# Side-chain substitutions in a minibinder against a crab cyclophilin-type domain

## The starting design

The starting design was a 72-residue minibinder modelled against a PPIase cyclophilin-type domain-containing protein from Eubrachyura, the true crabs.

Target sequence: MLVMDDLHQLSTQMKELVPACPPCLVFMDLAWPGSARRRVLIHLTHDTPRGQQFLLLCTGQQGPSYANTRLFKLVKEGRPGERVWGGDYEYNNGMGGAALLPDLDKGEYGKSTKAGGLWWWWGRGPARGAQFTITINDCPKGVERPVFGEVVEGLDSVEAAARHRPITEVTVVECGVVLWN

Starting binder sequence: MIEIEFNVGGGFVRTLRYRDDGSGPIELSNNSDPPRWSRLKTPRARRAYLRHQRRVLRAIEAFLRRFRRRRR

Predicted complex (target, then binder):
Amino acid sequence: MLVMDDLHQLSTQMKELVPACPPCLVFMDLAWPGSARRRVLIHLTHDTPRGQQFLLLCTGQQGPSYANTRLFKLVKEGRPGERVWGGDYEYNNGMGGAALLPDLDKGEYGKSTKAGGLWWWWGRGPARGAQFTITINDCPKGVERPVFGEVVEGLDSVEAAARHRPITEVTVVECGVVLWN
Amino acid sequence: MIEIEFNVGGGFVRTLRYRDDGSGPIELSNNSDPPRWSRLKTPRARRAYLRHQRRVLRAIEAFLRRFRRRRR
């Protein structure tokens, strides 16, 4: 049974337990018809606006959440730069996913050509700013992406999801944050 | 693996997962019902939703304090 003094103490300590910003570890569980759910573990590597936003959408603490969102696009299937898109918590079809944070294009983003990178297009404005890309095949030489995170476990799960047709049946059935190691 | 579900009504569900021997990570998951945020069209409705979320997070924090020492 909680009492008022315990609730005040709880609020203070909550800030110390849940990461406020990257670097941190988050996860998404992907599922589609005929599949058991499959874990994708993501390291949000630098304290960037998109990394901060991705964390907020995994926890849902500001309202919007990646839970129950779908992947909605597969690009360059089977070729260098193959990738999947997700994160439209508004319409679940790529037309929405408004940013939670301002100035998403400002920050010290990483640069990567490798499968597993999480990134999004510059200049997309706030209306679709919560969308993201996961690269599943290395980019062509000289093509670098402004990554805010990387898949550290379960890239094969994203690859399996990318083989499913239609890709829009692939759902993030659960997401969250790893609090301690 | 232990799972504890925090469900205070209104579709606000969070799950805490951890090993009962205290080893390994603690996960705080979000598996809420279909996106309720998109159904909240007014600032008042959104504020009410966020108040519920804070109540859930406070309950989770109280629970997590019991395990803080066991992880060292």

The binder's third strand lay alongside a target strand, with Ile26, Leu28 and Asn30 hydrogen bonding backbone to backbone with target Leu179, Val177 and Cys175, respectively. Binder Arg17 and Glu27 formed salt bridges with target Glu174 and Arg39, and the binder's helix rested against target Met14 and Leu17.

All structures described here, and all gains, losses and ties in binding, were computed rather than measured. Each variant was built on, and compared with, the best design so far, termed the working design.

## Arg17 to Tyr and Leu28 to Ile

Binder Arg17, on the second strand, bridged to target Glu174 but sat near the like charges of target Arg37 and Arg39. Binder Leu28 leaned on target Leu179. With both substituted, predicted binding was essentially unchanged, and the starting design was kept.

Tyr17 lay against target Glu174 and hydrogen bonded to it, while Ile28 kept the backbone pairing but lost the Leu179 contact. Relief from repulsion may have offset the lost interactions.

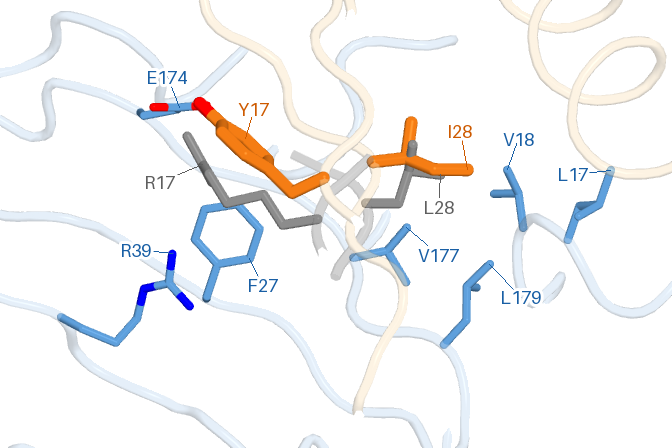
Binder Arg17 to Tyr and Leu28 to Ile near target Arg39, Glu174, Val177 and Leu179, with old side chains gray, new ones orange and target residues blue. In every panel, a dashed line is a polar contact in that particular model; the description keeps to bonds found in a majority of the models.

## Leu16 to Glu

Leu16, on the binder's second strand, only grazed target Leu179. The Glu variant behaved as a poorer binder in the prediction and was discarded.

It could not be placed reliably on the target. A carboxylate may have been unwelcome in nonpolar surroundings, or may have unsettled the binder's own fold.

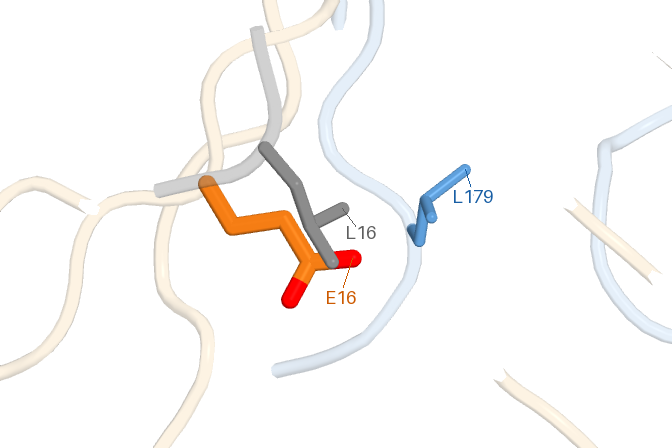
Binder Leu16 to Glu beside target Leu179, with the variant laid onto the earlier design's pose.

## Glu61 to Asn

Glu61, in the binder's helix, rested on target Leu17. Substituting Asn made little difference to modelled binding and was not adopted.

Asn61 retained that contact and added a hydrogen bond to target Glu16, suggesting that the position did not require a negative charge.

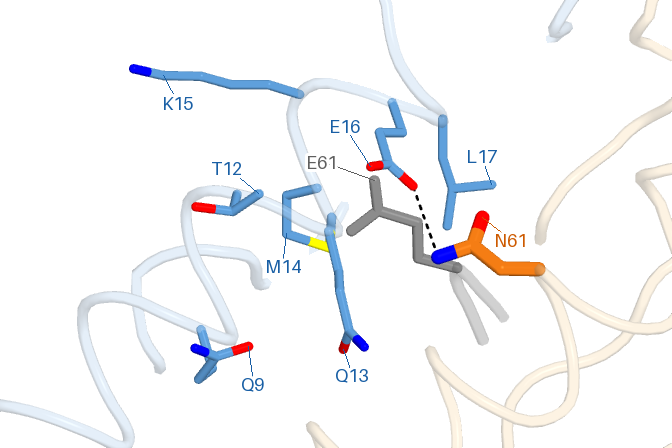
Binder Glu61 to Asn near target Gln13, Glu16 and Leu17.

## Arg14 to Tyr and Asn30 to Phe

Binder Arg14, on the second strand, hydrogen bonded to the backbone of target Thr59. Binder Asn30 hydrogen bonded to target Ser65 and lay against Cys175. Together, the substitutions were predicted to enhance affinity, and this variant became the working design.

Tyr14 preserved the hydrogen bond and also pressed against Thr59. Phe30 kept its backbone pairing and covered target Thr59, Gly60 and Ser65. The rings plausibly buried more of this small-residue surface, although neither could be credited separately.

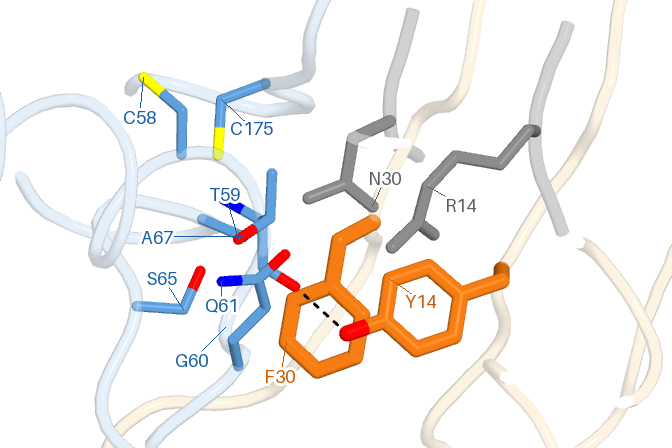
Binder Arg14 to Tyr and Asn30 to Phe around target Thr59, Gly60, Ser65 and Cys175.

## Gln53 to Thr

Gln53 reached from the binder's helix to hydrogen bond with the backbone of target Gly60 and lie along Gln61. With Thr in its place, computed affinity roughly matched that of the working design, which was retained.

The shorter side chain lost the hydrogen bond and only brushed Gln61, so these contacts probably contributed little.

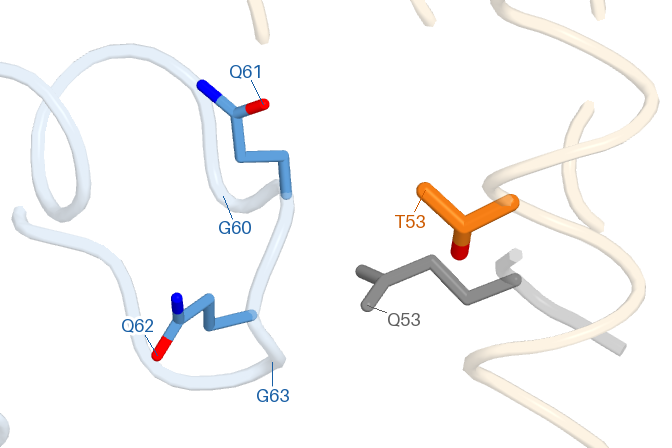
Binder Gln53 to Thr near target Gly60 and Gln61.

## Leu28 to Lys

Binder Leu28 now contacted target Val177 through both backbone and side chain. On substitution with Lys, predicted binding was greatly weakened, and the variant was rejected.

No dependable complex emerged. Since Ile had been tolerated here alongside Tyr17, the likely problem was placing a charge among the nonpolar side chains of the paired strands.

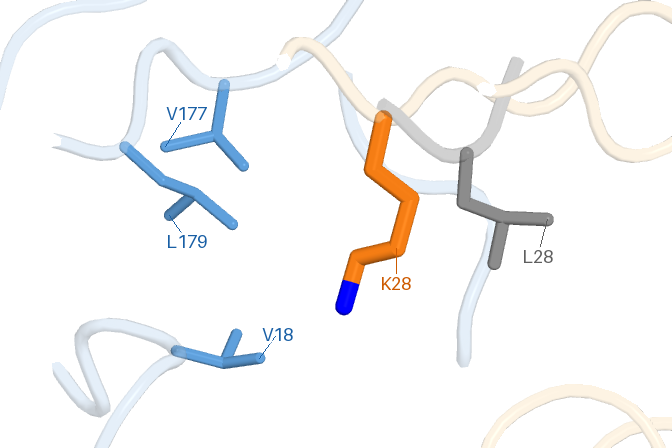
Binder Leu28 to Lys near target Val18, Val177 and Leu179.

## Arg71 to Lys

Arg71, at the end of the binder's helix, lay against target Trp180. The Lys variant was modelled as about equivalent to the working design and was not carried forward.

Lys71 kept the charge but scarcely reached the indole ring, implying that this contact was peripheral.

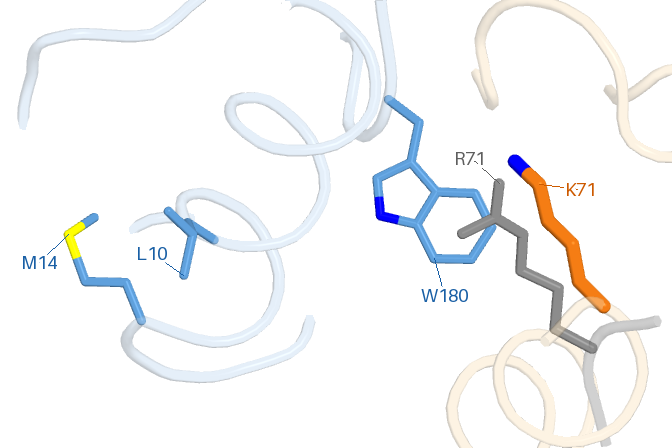
Binder Arg71 to Lys near target Trp180.

## Asn31 to Ala

Asn31, on the binder's third strand, made only glancing contact with target Ala67, Asn68 and Val173. Substituting Ala helped predicted binding, and the variant became the working design.

Ala31 itself touched the target only lightly, but binder Phe30 gained contact with target Ala67, and binder Pro25 regained contact with target Val178. Removing an amide with no partner on the target may have let the strand settle more closely.

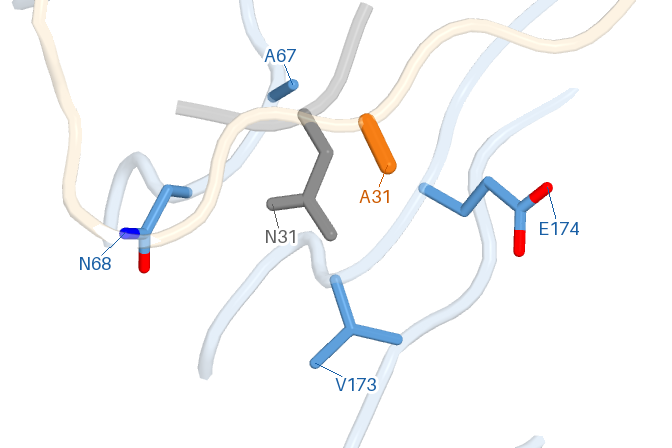
Binder Asn31 to Ala near target Ala67, Asn68, Val173 and Glu174.

## Glu27 to Phe and Phe30 to Asn

Binder Glu27 lay on target Phe27 and formed a salt bridge with Arg39, while binder Phe30 covered target Thr59, Gly60, Ser65 and Ala67. The double substitution was predicted to reduce affinity sharply and was discarded.

The variant had no trustworthy placement. Asn30 had been compatible with docking in the starting design, which cast suspicion on the lost salt bridge, but the two effects were not separated.

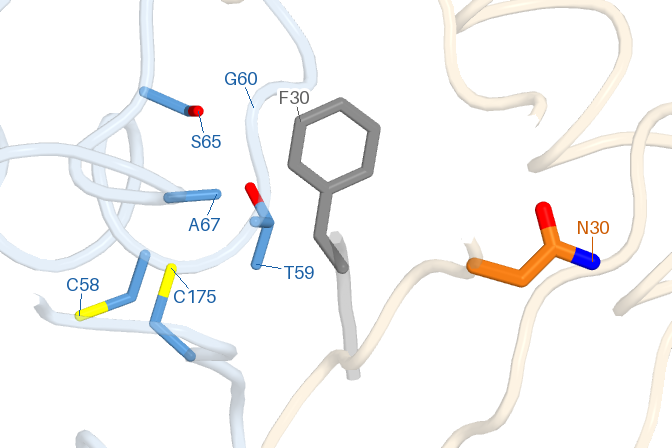
Binder Phe30 to Asn near target Thr59, Gly60, Ser65 and Ala67, with the variant laid onto the earlier design's pose.

## Asp20 to Glu

Asp20 sat in a binder loop without persistent target contact. With Glu there, estimated affinity stayed level, and the working design stood.

Glu20 also stayed clear of the target, consistent with a conservative change outside the interface.

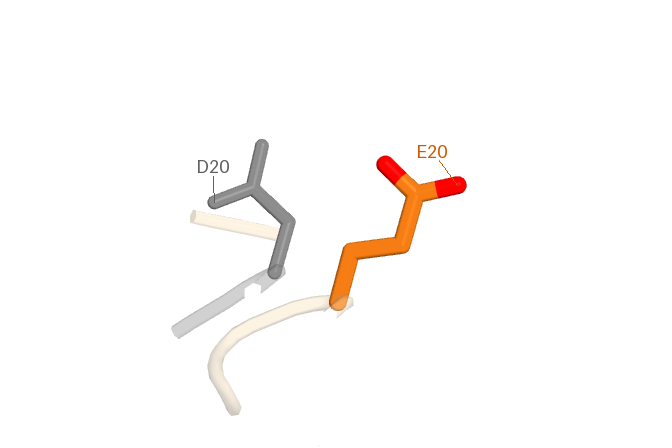
Binder Asp20 to Glu, with no target residue close enough to be drawn.

## Tyr14 to Ala and Glu61 to Gln

Binder Tyr14 lay on target Thr59 and hydrogen bonded to its backbone. Binder Glu61 touched target Leu17, close to the like charge of Glu16. With both substituted, predicted binding fell steeply, and neither change was kept.

Ala14 made no lasting contact, and binder Phe30 lost its hold on target Gly60, Ser65 and Ala67. Gln61 stayed on Leu17 and hydrogen bonded to the backbone of target Gln13. Given the earlier tolerance of Asn61, loss of the tyrosine seemed the likelier cause, perhaps because it supported Phe30, though it was not tested alone.

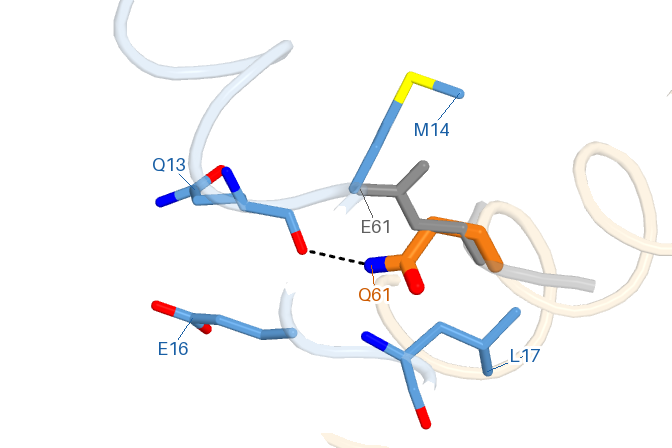
Binder Glu61 to Gln near target Gln13, Glu16 and Leu17.

## Ser29 to Gln and Arg54 to Asn

Ser29, on the binder's third strand, contacted target Phe27 and hydrogen bonded to Glu174. Arg54, in the binder's helix, rested on target Gln13. The variant was a weaker binder by computation and was set aside.

Gln29 reproduced the serine's contacts, whereas Asn54 touched target Leu10 instead of Gln13. These modest differences did not clearly explain the loss.

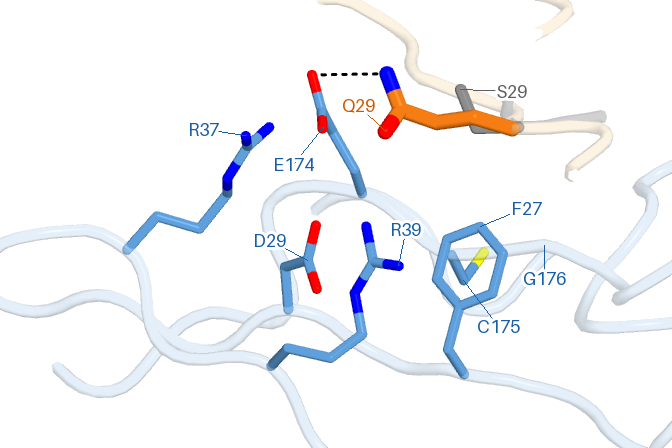
Binder Ser29 to Gln near target Phe27, Arg39 and Glu174.

## Phe30 to Leu

The ring of binder Phe30 spanned target Thr59, Gly60, Ser65 and Ala67. Substituting Leu did not appreciably alter modelled binding, and Phe was retained.

Leu30 kept the backbone pairing with target Cys175 but lost the ring's contacts. Those contacts therefore appeared dispensable, at least with Tyr14 present in the binder.

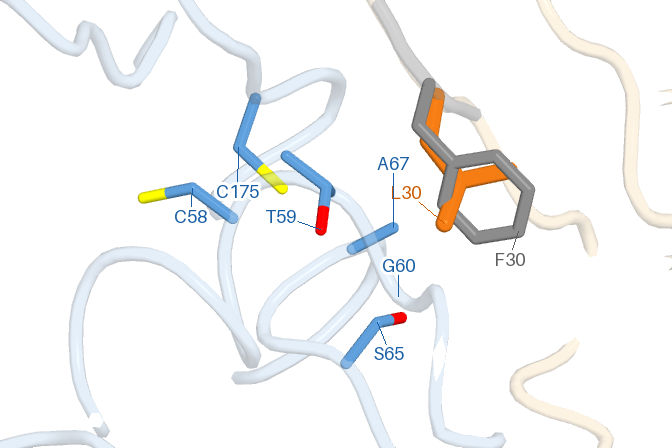
Binder Phe30 to Leu near target Thr59, Ser65, Ala67 and Cys175.

## Phe67 to Leu

Phe67, late in the binder's helix, lay against target Asn181. Its substitution with Leu was predicted to increase affinity, and this variant became the working design.

Leu67 had no steady contact with the target, so the contacts did not account for the gain. Leucine's greater helix propensity may have played a part.

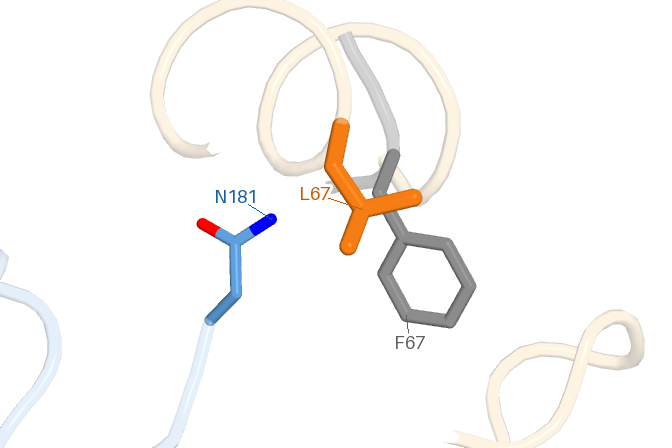
Binder Phe67 to Leu beside target Asn181.

## Ile26 to Glu

Binder Ile26 met target Leu179 through both backbone hydrogen bonding and side-chain contact. With Glu at this position, computed affinity dropped far below that of the working design, and the variant was rejected.

Its position on the target could not be established. A charged group probably could not replace the nonpolar contact that sheltered this end of the strand pairing.

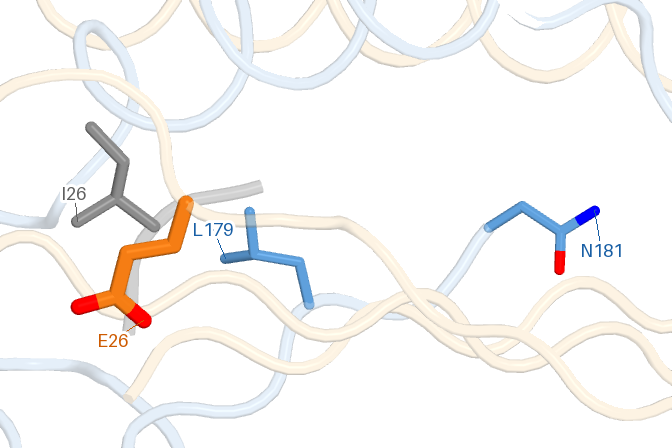
Binder Ile26 to Glu near target Leu179 and Asn181.

## Ser32 to Ala and Gln53 to Asn

Ser32, on the binder's third strand, touched target Ala67 and hydrogen bonded through its backbone to Asn68. Binder Gln53 engaged target Gly60 and Gln61. Predicted binding was about the same after both substitutions, and neither was adopted.

Ala32 kept the backbone bond, which needed no particular side chain, while Asn53 only skimmed its former partners. As with Thr53, shortening this residue seemed to cost little.

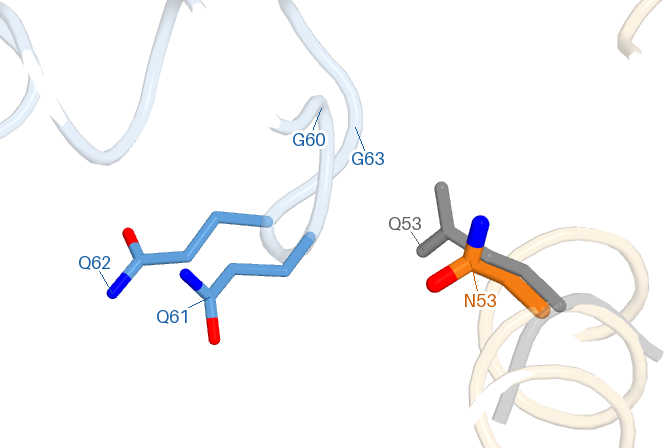
Binder Gln53 to Asn near target Gly60 and Gln61.

## The final design

The best design overall carried Arg14 to Tyr, Asn30 to Phe, Asn31 to Ala and Phe67 to Leu. It was predicted to bind far better than the starting design, with a confidently modelled interface.

Final binder sequence: MIEIEFNVGGGFVYTLRYRDDGSGPIELSFASDPPRWSRLKTPRARRAYLRHQRRVLRAIEAFLRRLRRRRR

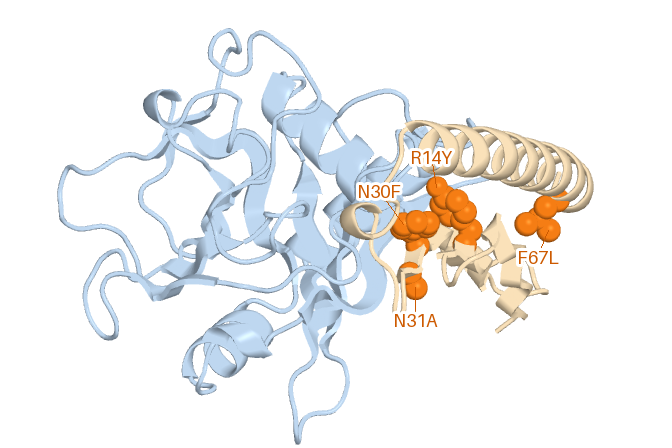
The final complex, with the target pale blue, the binder pale orange and side chains that differ from the start shown as orange spheres.

## What the target wants from a binder

The predictions favored a binder strand paired with target Cys175, Val177 and Leu179, carrying nonpolar side chains at binder positions 26 and 28. They favored Tyr14 against target Thr59, accompanied by Phe or Leu at binder position 30 and a small Ala at 31. Binder Glu27 opposite target Arg39, and Ser29 with Arg54, appeared worth preserving, although the evidence came only from paired substitutions.

The binder's helix was more permissive, accepting alternative polar residues at positions 53, 61 and 71, and Leu was preferred to Phe at 67. The clearest things to avoid, by these predictions, were charges in the nonpolar region around target Val177 and Leu179: Glu at binder position 16 or 26, and Lys at 28.